Single-residue edits in a minibinder against a Caudoviricetes virion structural protein

The binder covers a surface of this Caudoviricetes virion structural protein where beta strands meet short helices and loops, mixing nonpolar side chains with polar groups and lysines. The 67-residue binder meets it mainly through its first strand and second helix. The structures and binding effects described here are a prediction model's estimates, presumably reasonable but not measured.

Target sequence: MAERYQPDLTLDSNALVLALINHDNNLTLTDKEIVIRNIDVNTSADIIPKNTQAVVAKARKPNGKTVTVYYDRLSAGNVLDNYQPLLVSLDGSETDIQQIASVINGYCGTNLAGTDIQSATVTVDEMNLVSISEGSPAWLGTFIATLFTPTQSALSTDDDCVLMIGDDGVLTIEGDDDGSAS

Starting binder sequence: EKPVYFKANIDDDDDDDDAFREFLRDLAEEAAENGAKVIFLFYDKNDNLLKIITIEDGEITEEEVKQ

Here is the predicted structure of the unmutated complex.
Amino acid sequence: MAERYQPDLTLDSNALVLALINHDNNLTLTDKEIVIRNIDVNTSADIIPKNTQAVVAKARKPNGKTVTVYYDRLSAGNVLDNYQPLLVSLDGSETDIQQIASVINGYCGTNLAGTDIQSATVTVDEMNLVSISEGSPAWLGTFIATLFTPTQSALSTDDDCVLMIGDDGVLTIEGDDDGSAS
Amino acid sequence: EKPVYFKANIDDDDDDDDAFREFLRDLAEEAAENGAKVIFLFYDKNDNLLKIITIEDGEITEEEVKQ
């Protein structure tokens, strides 16, 4: 999979899918020419070595006859591997891992929608295996992100000098005055 | 190199599909001109594979799958 094409990762979902279709099929279609819908796992993968299928109709006859085209979605693990370890700082209000999409996008130069990420509970201060949702039209797979809150960053010595980052030891490497606010 | 695949249904007669056939031809020609081997898979309404059309190096071949 070292030969996997990487389009402009900042494209929105529809444009990203079109870029993948065009590349994998040697085409130069535009969104003025076609409508793309019914994106799903390739049900003919035993014959056609692509992971995804989509139904394409002419834009001028969107309810007319269609052709199915095939492409490979982007592997999030592979694309984001260059940015590992992903250390994602949360503001503490997040209740669903989908909410990290905007942070990932800023860090990695992508344009994931929250709906590209499979809903799951946020687990703070440890590695989360983040899954791409089955309905993502352009992405698949999983990636790892370590999520933490900035409530008491021991690396931030702006206010408290605490070594809470060790976690295993909130040693008081000195936090003898107020550093015990950990 | 890697083939490009398209799947379509063969409707017996529906007819006024000249624009659609032209669309399919334009897709195949563009992919083939860009160096791809093109494989069209044609199915009936019950998803049985009826025909395979292959385009490679300007040569078109057709294989019937049904008996």
């Amino acid at each position: 999979m070292a030969e996997r094409y990487q389009p402009d990762l900042t494209l929105d979902s529809n444009a990203l899918v079109l870029a993948l279709i065009n590349h994998d099929n040697n085409l130069t279609l535009t969104d003025k020419e076609i409508v793309i819908r019914n994106i799903d796992v390739n049900t003919s993968a035993d014959i056609i070595p692509k992971n995804t299928q989509a139904v394409v109709a002419k834009a001028r006859k969107p309810n007319g006859k269609t052709v199915t085209v095939y492409y490979d979605r982007l592997s999030a693990g592979n694309v984001l591997d260059n940015y590992q370890p992903l250390l994602v700082s949360l503001d503490g209000s997040e209740t669903d891992i989908q909410q990290i999409a905007s942070v990932i996008n800023g860090y990695c130069g992508t344009n994931l929608a929250g709906t590209d990420i499979q809903s799951a509970t946020v687990t703070v201060d440890e590695m989360n295996l983040v899954s791409i949702s089955e309905g993502s039209p352009a992405w698949l797979g999983t990636f790892i992100a370590t999520l933490f809150t900035p409530t008491q960053s021991a690396l931030s010595t702006d206010d408290d000098c605490v070594l809470m980052i060790g976690d295993d030891g909130v040693l008081t490497i000195e936090g003898d005055d107020d550093g015990s606010a950990s | 190199e890697k083939p490009v695949y398209f799947k379509a249904n063969i409707d017996d007669d529906d007819d006024d599909d000249d624009a659609f056939r032209e669309f399919l031809r334009d897709l195949a020609e563009e992919a083939a001109e860009n160096g791809a081997k093109v494989i069209f898979l044609f199915y009936d309404k019950n998803d049985n594979l009826l025909k395979i059309i292959t385009i490679e190096d300007g040569e078109i071949t057709e294989e019937e799958v049904k008996q």

Each variant carries one binder edit and is compared with the best design so far, initially the starting design.

(1) F6->Y adds a hydroxyl to a first-strand ring that rests against target L27, V67 and V69. The edit is predicted to diminish binding. Tyrosine keeps both valines but loses L27, which suggests that a polar tip fits this nonpolar patch poorly.

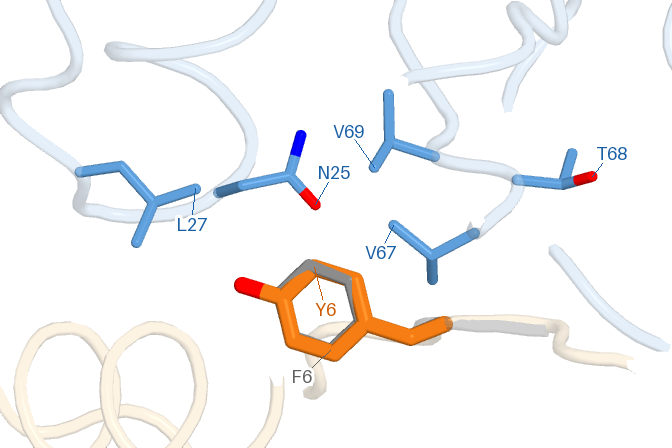
F6->Y near target L27, V67 and V69, with the old side chain gray, the new one orange and target residues blue. In every panel, a dashed line is a polar contact in that particular model; the text counts only contacts that most of the models share.

(2) N34->R replaces a loop asparagine that touches target N26 and hydrogen-bonds to its backbone. Predicted binding is essentially unchanged. Arginine lies against N26 without the hydrogen bond, and binder E30 gains contact with target T28. The bond seems dispensable.

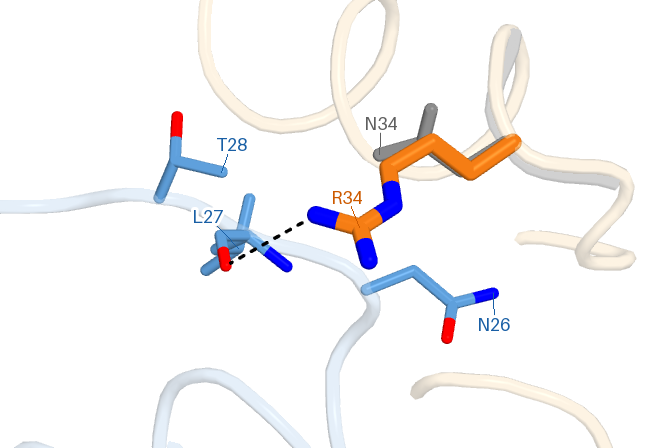
N34->R beside target N26, L27 and T28.

(3) F23->T puts a small polar residue in the second helix, where phenylalanine contacts target I34 and K58. The model predicts diminished binding. Threonine reaches only K58, and binder F20 loses target T66. New contacts elsewhere, including a salt bridge from binder D26 to target K58, apparently cannot replace the ring's nonpolar contact with I34.

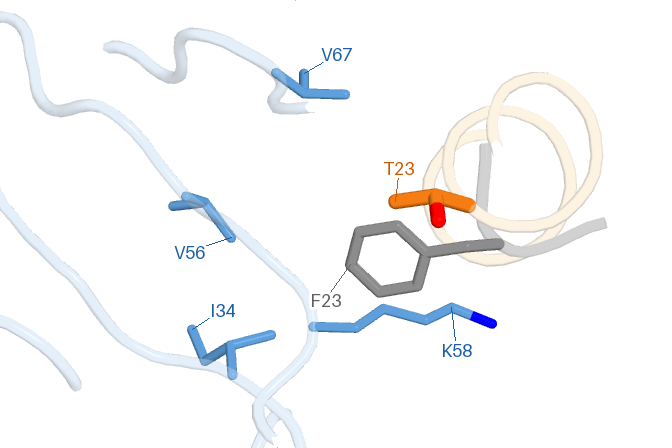
F23->T with target I34, V56, K58 and V67.

(4) F23->Y keeps the ring that meets target I34 and K58 but adds a hydroxyl. This is expected to diminish binding. Tyrosine leaves both partners, touching target L29 and hydrogen-bonding to target E33 instead, while binder N34 loses target N26. As with threonine, losing I34 is a plausible cause.

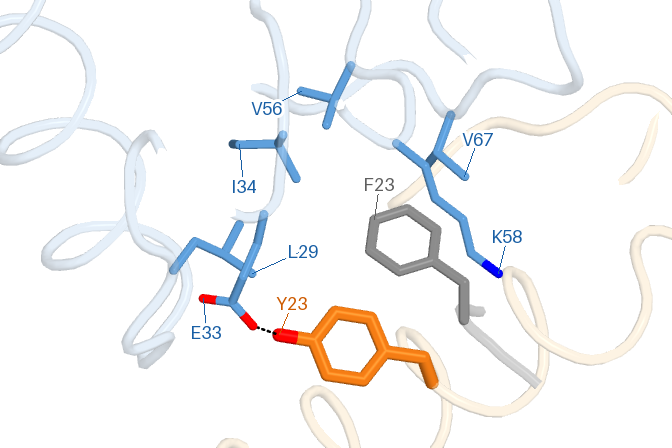
F23->Y among target L29, E33, I34 and K58.

(5) K7->N alters a first-strand residue that forms a backbone-to-backbone hydrogen bond with target T68 and lies against T68 and Y70. Binding is predicted to diminish. Asparagine retains all of these contacts, so they do not explain the result. Its backbone preferences, often a poor match for strands, may contribute.

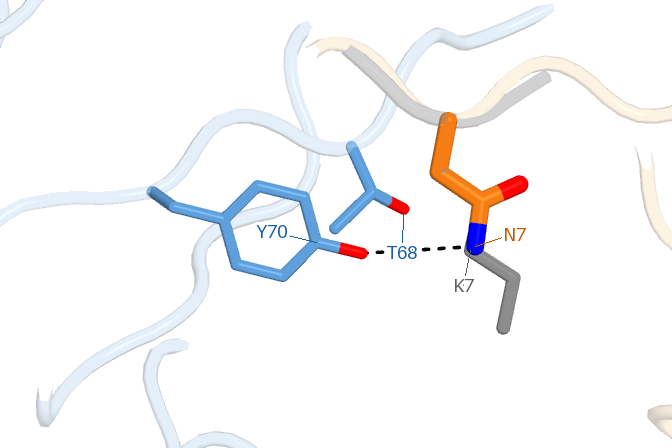
K7->N next to target T68 and Y70.

(6) F6->L exchanges the ring touching target L27, V67 and V69 for a smaller aliphatic group. The exchange diminishes predicted binding. Leucine contacts only V67, so being nonpolar is probably not enough without the breadth to span the patch.

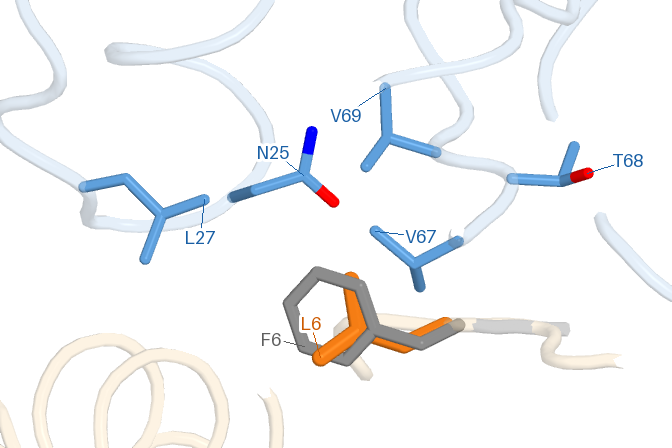
F6->L with target L27, V67 and V69.

(7) F6->V places a short, branched side chain at the same position facing target L27, V67 and V69. It is predicted to diminish binding sharply. The model can no longer place the binder reliably, so no new contacts can be assigned. Together, the variants here suggest a need for a large ring without a polar tip.

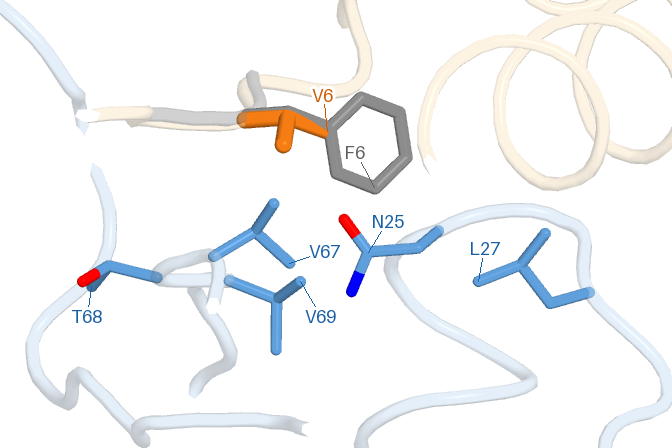
F6->V and target L27, V67 and V69.

(8) E30->Q removes the charge from a second-helix residue that touches target L27 and hydrogen-bonds to both the side chain and backbone of target T28. The edit is predicted to boost binding and is carried forward. Glutamine preserves these interactions, and binder F23 gains target V67. A neutral amide may be easier to bury beside leucine than a carboxylate, and it can donate hydrogen bonds as well as accept them.

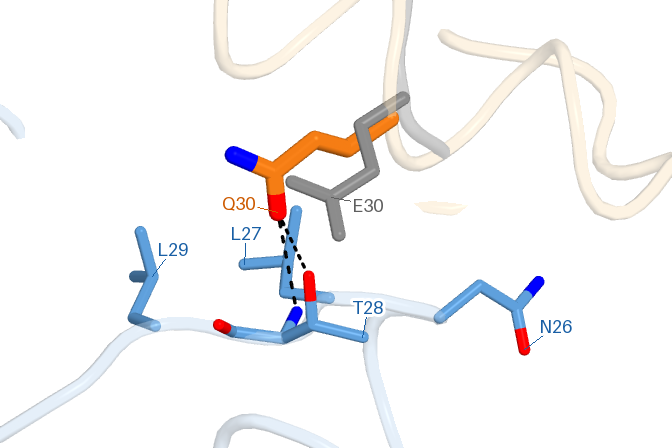
E30->Q beside target N26, L27, T28 and L29.

(9) F20->P, in the design now carrying Q30, replaces a second-helix ring that lies against target K65 and T66. Predicted binding is greatly diminished. Proline keeps only K65. Despite some new contacts elsewhere, binder D17 loses its salt bridge to target K65, and Q30 its hydrogen bond to the target T28 side chain. Both the missing ring and proline's backbone constraints could be responsible.

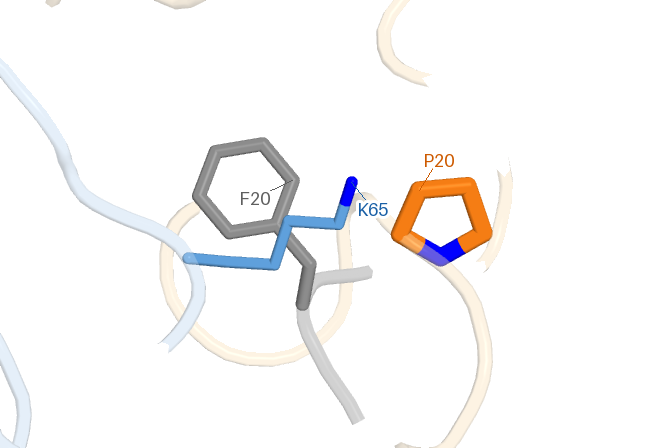
F20->P near target K65, with the old binder laid onto the new pose.

(10) N34->R is tried on the Q30 design, where the asparagine only grazes target N26. The prediction shows no real change in binding. Arginine's contact with N26 is just as faint, consistent with a peripheral position.

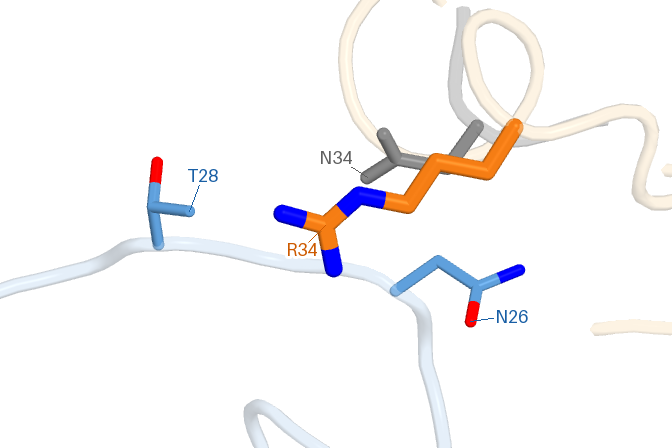
N34->R near target N26 and T28.

(11) D13->W replaces a first-helix aspartate that has no consistent contact with the target. The model predicts a boost in binding, and W13 joins Q30 in the best design so far. Tryptophan makes no lasting target contact either. However, binder D15 gains contact and a salt bridge with target K65, and binder D17 settles against that lysine, while binder D16 loses a salt bridge to target K61. The effect seems indirect, perhaps a rearrangement of this aspartate-rich stretch.

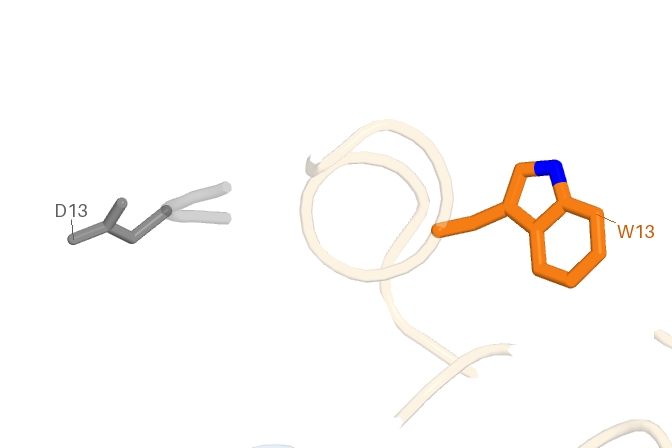
D13->W, with the old binder laid onto the new pose and no target residue close enough to draw.

(12) K7->A, in the W13/Q30 design, trims the lysine that contacts target T68 and Y70 and pairs with the T68 backbone. Binding is predicted to stay about level. Alanine keeps the backbone hydrogen bond and Y70 but no longer rests against T68. The long, charged side chain thus seems unnecessary, and the earlier asparagine result is unlikely to reflect its absence alone.

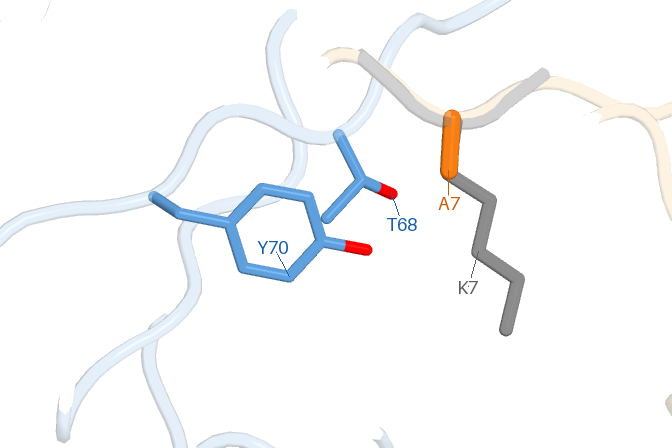
K7->A next to target T68 and Y70.

(13) E33->K reverses the charge of a second-helix residue that brushes target N26. No appreciable change in binding is expected. Lysine finds no consistent target partner, so charge probably matters little at this edge.

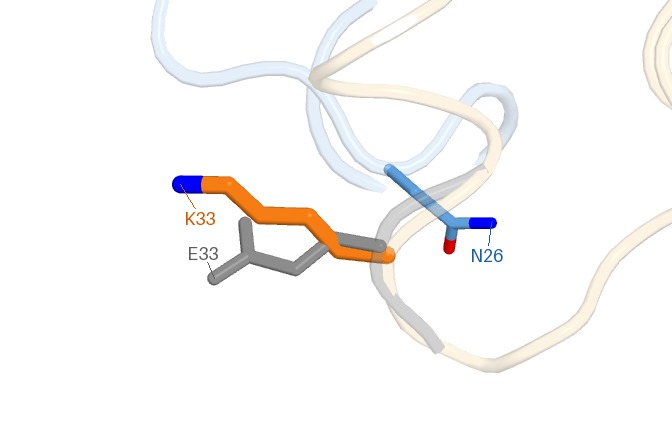
Binder E33->K near target N26.

(14) A8->V enlarges a first-strand residue in marginal contact with target T66. Predicted binding remains much the same. Valine meets target V67, but binder L27 loses that same residue, so the gain and loss may cancel.

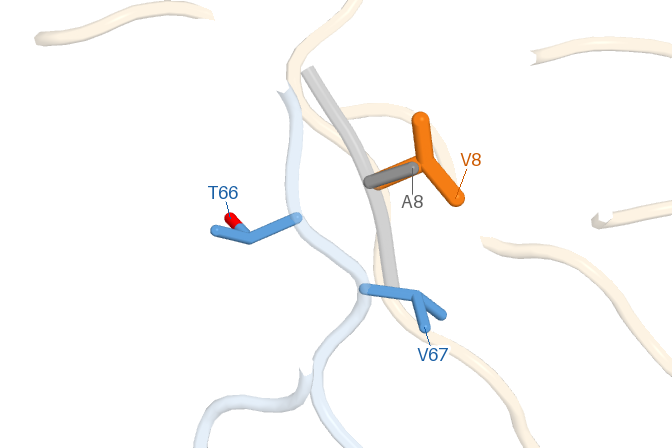
A8->V beside target T66 and V67.

(15) L27->A shortens the binder's second-helix leucine, which sits against target L27, L29 and V67. The edit is predicted to diminish binding substantially. Alanine only skims target L27 and reaches neither of the others. Binder N34 gains contact with target N26, including a hydrogen bond to its backbone, but this apparently cannot offset a gap in the nonpolar center.

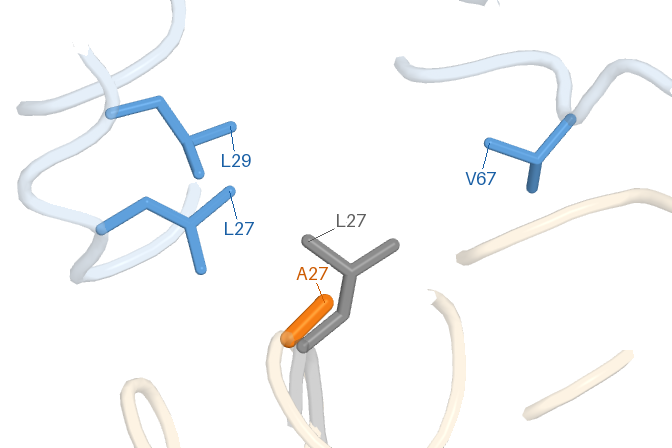
Binder L27->A facing target L27, L29 and V67.

(16) D15->E lengthens a loop aspartate that lies against target K65 and forms a salt bridge with it. The computed effect on binding is negligible. Glutamate keeps the salt bridge without the close packing, suggesting that either acid can serve this flexible lysine.

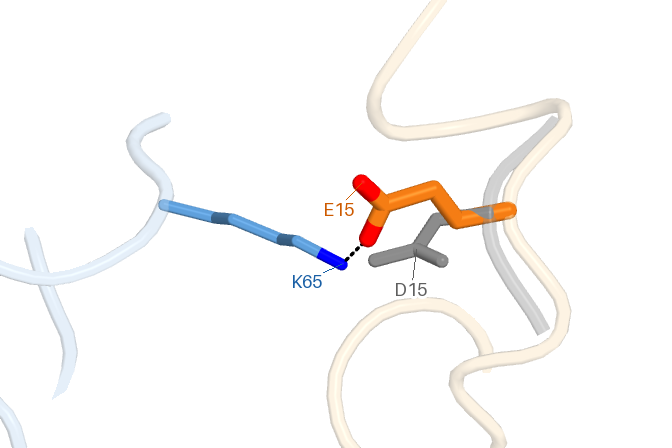
D15->E with target K65.

(17) N34->R is tried on the W13/Q30 design, where the asparagine hydrogen-bonds to target N26. Predicted binding again holds steady. Arginine rests against N26 without that bond, and binder L27 loses target V67. In each background tried, this position seems to accept either residue.

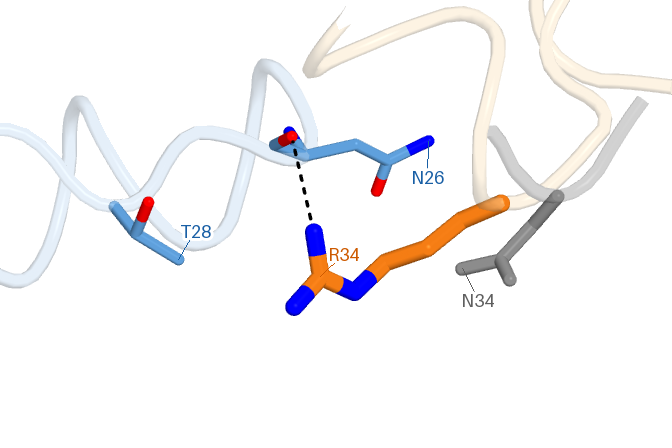
N34->R alongside target N26 and T28.

The best design overall carries D13->W/E30->Q. It is predicted to bind far better than the starting design, and its interface is modelled with confidence.

Final binder sequence: EKPVYFKANIDDWDDDDDAFREFLRDLAEQAAENGAKVIFLFYDKNDNLLKIITIEDGEITEEEVKQ

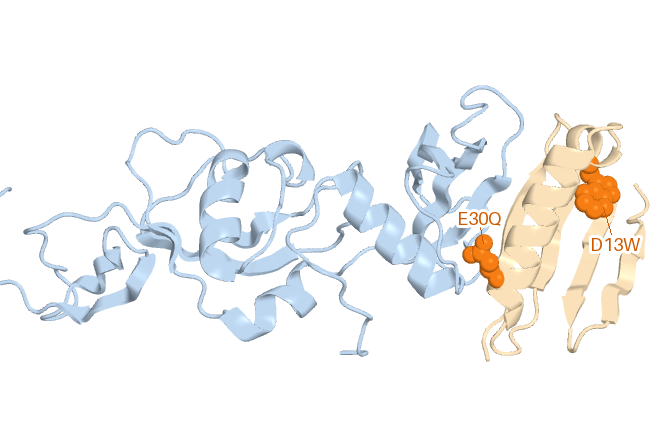
The final complex, with the target pale blue, the binder pale orange and the side chains of D13->W/E30->Q as orange spheres.

The predictions favor a binder that covers the nonpolar patch of target L27, L29, I34, V67 and V69 with large nonpolar side chains. These are phenylalanine at binder position 6, spanning target L27, V67 and V69; phenylalanine at 23, reaching target I34, K58 and V67; and leucine at 27, against target L27, L29 and V67. Binder F20 adjoins them at target K65 and T66, although only proline was tried in its place.

Around this center, the predictions favor glutamine over glutamate at binder position 30, hydrogen-bonding to target T28. Position 7 pairs with the target T68 backbone and accepts lysine or alanine. Acidic residues at 15 and 17 complement target K65, and tryptophan at 13 appears to help indirectly. Positions 8, 33 and 34 tolerate the edits tried without predicted gain. The changes to avoid are smaller side chains at 6, 23 or 27, a hydroxyl on either ring at 6 or 23, asparagine at 7 and proline at 20.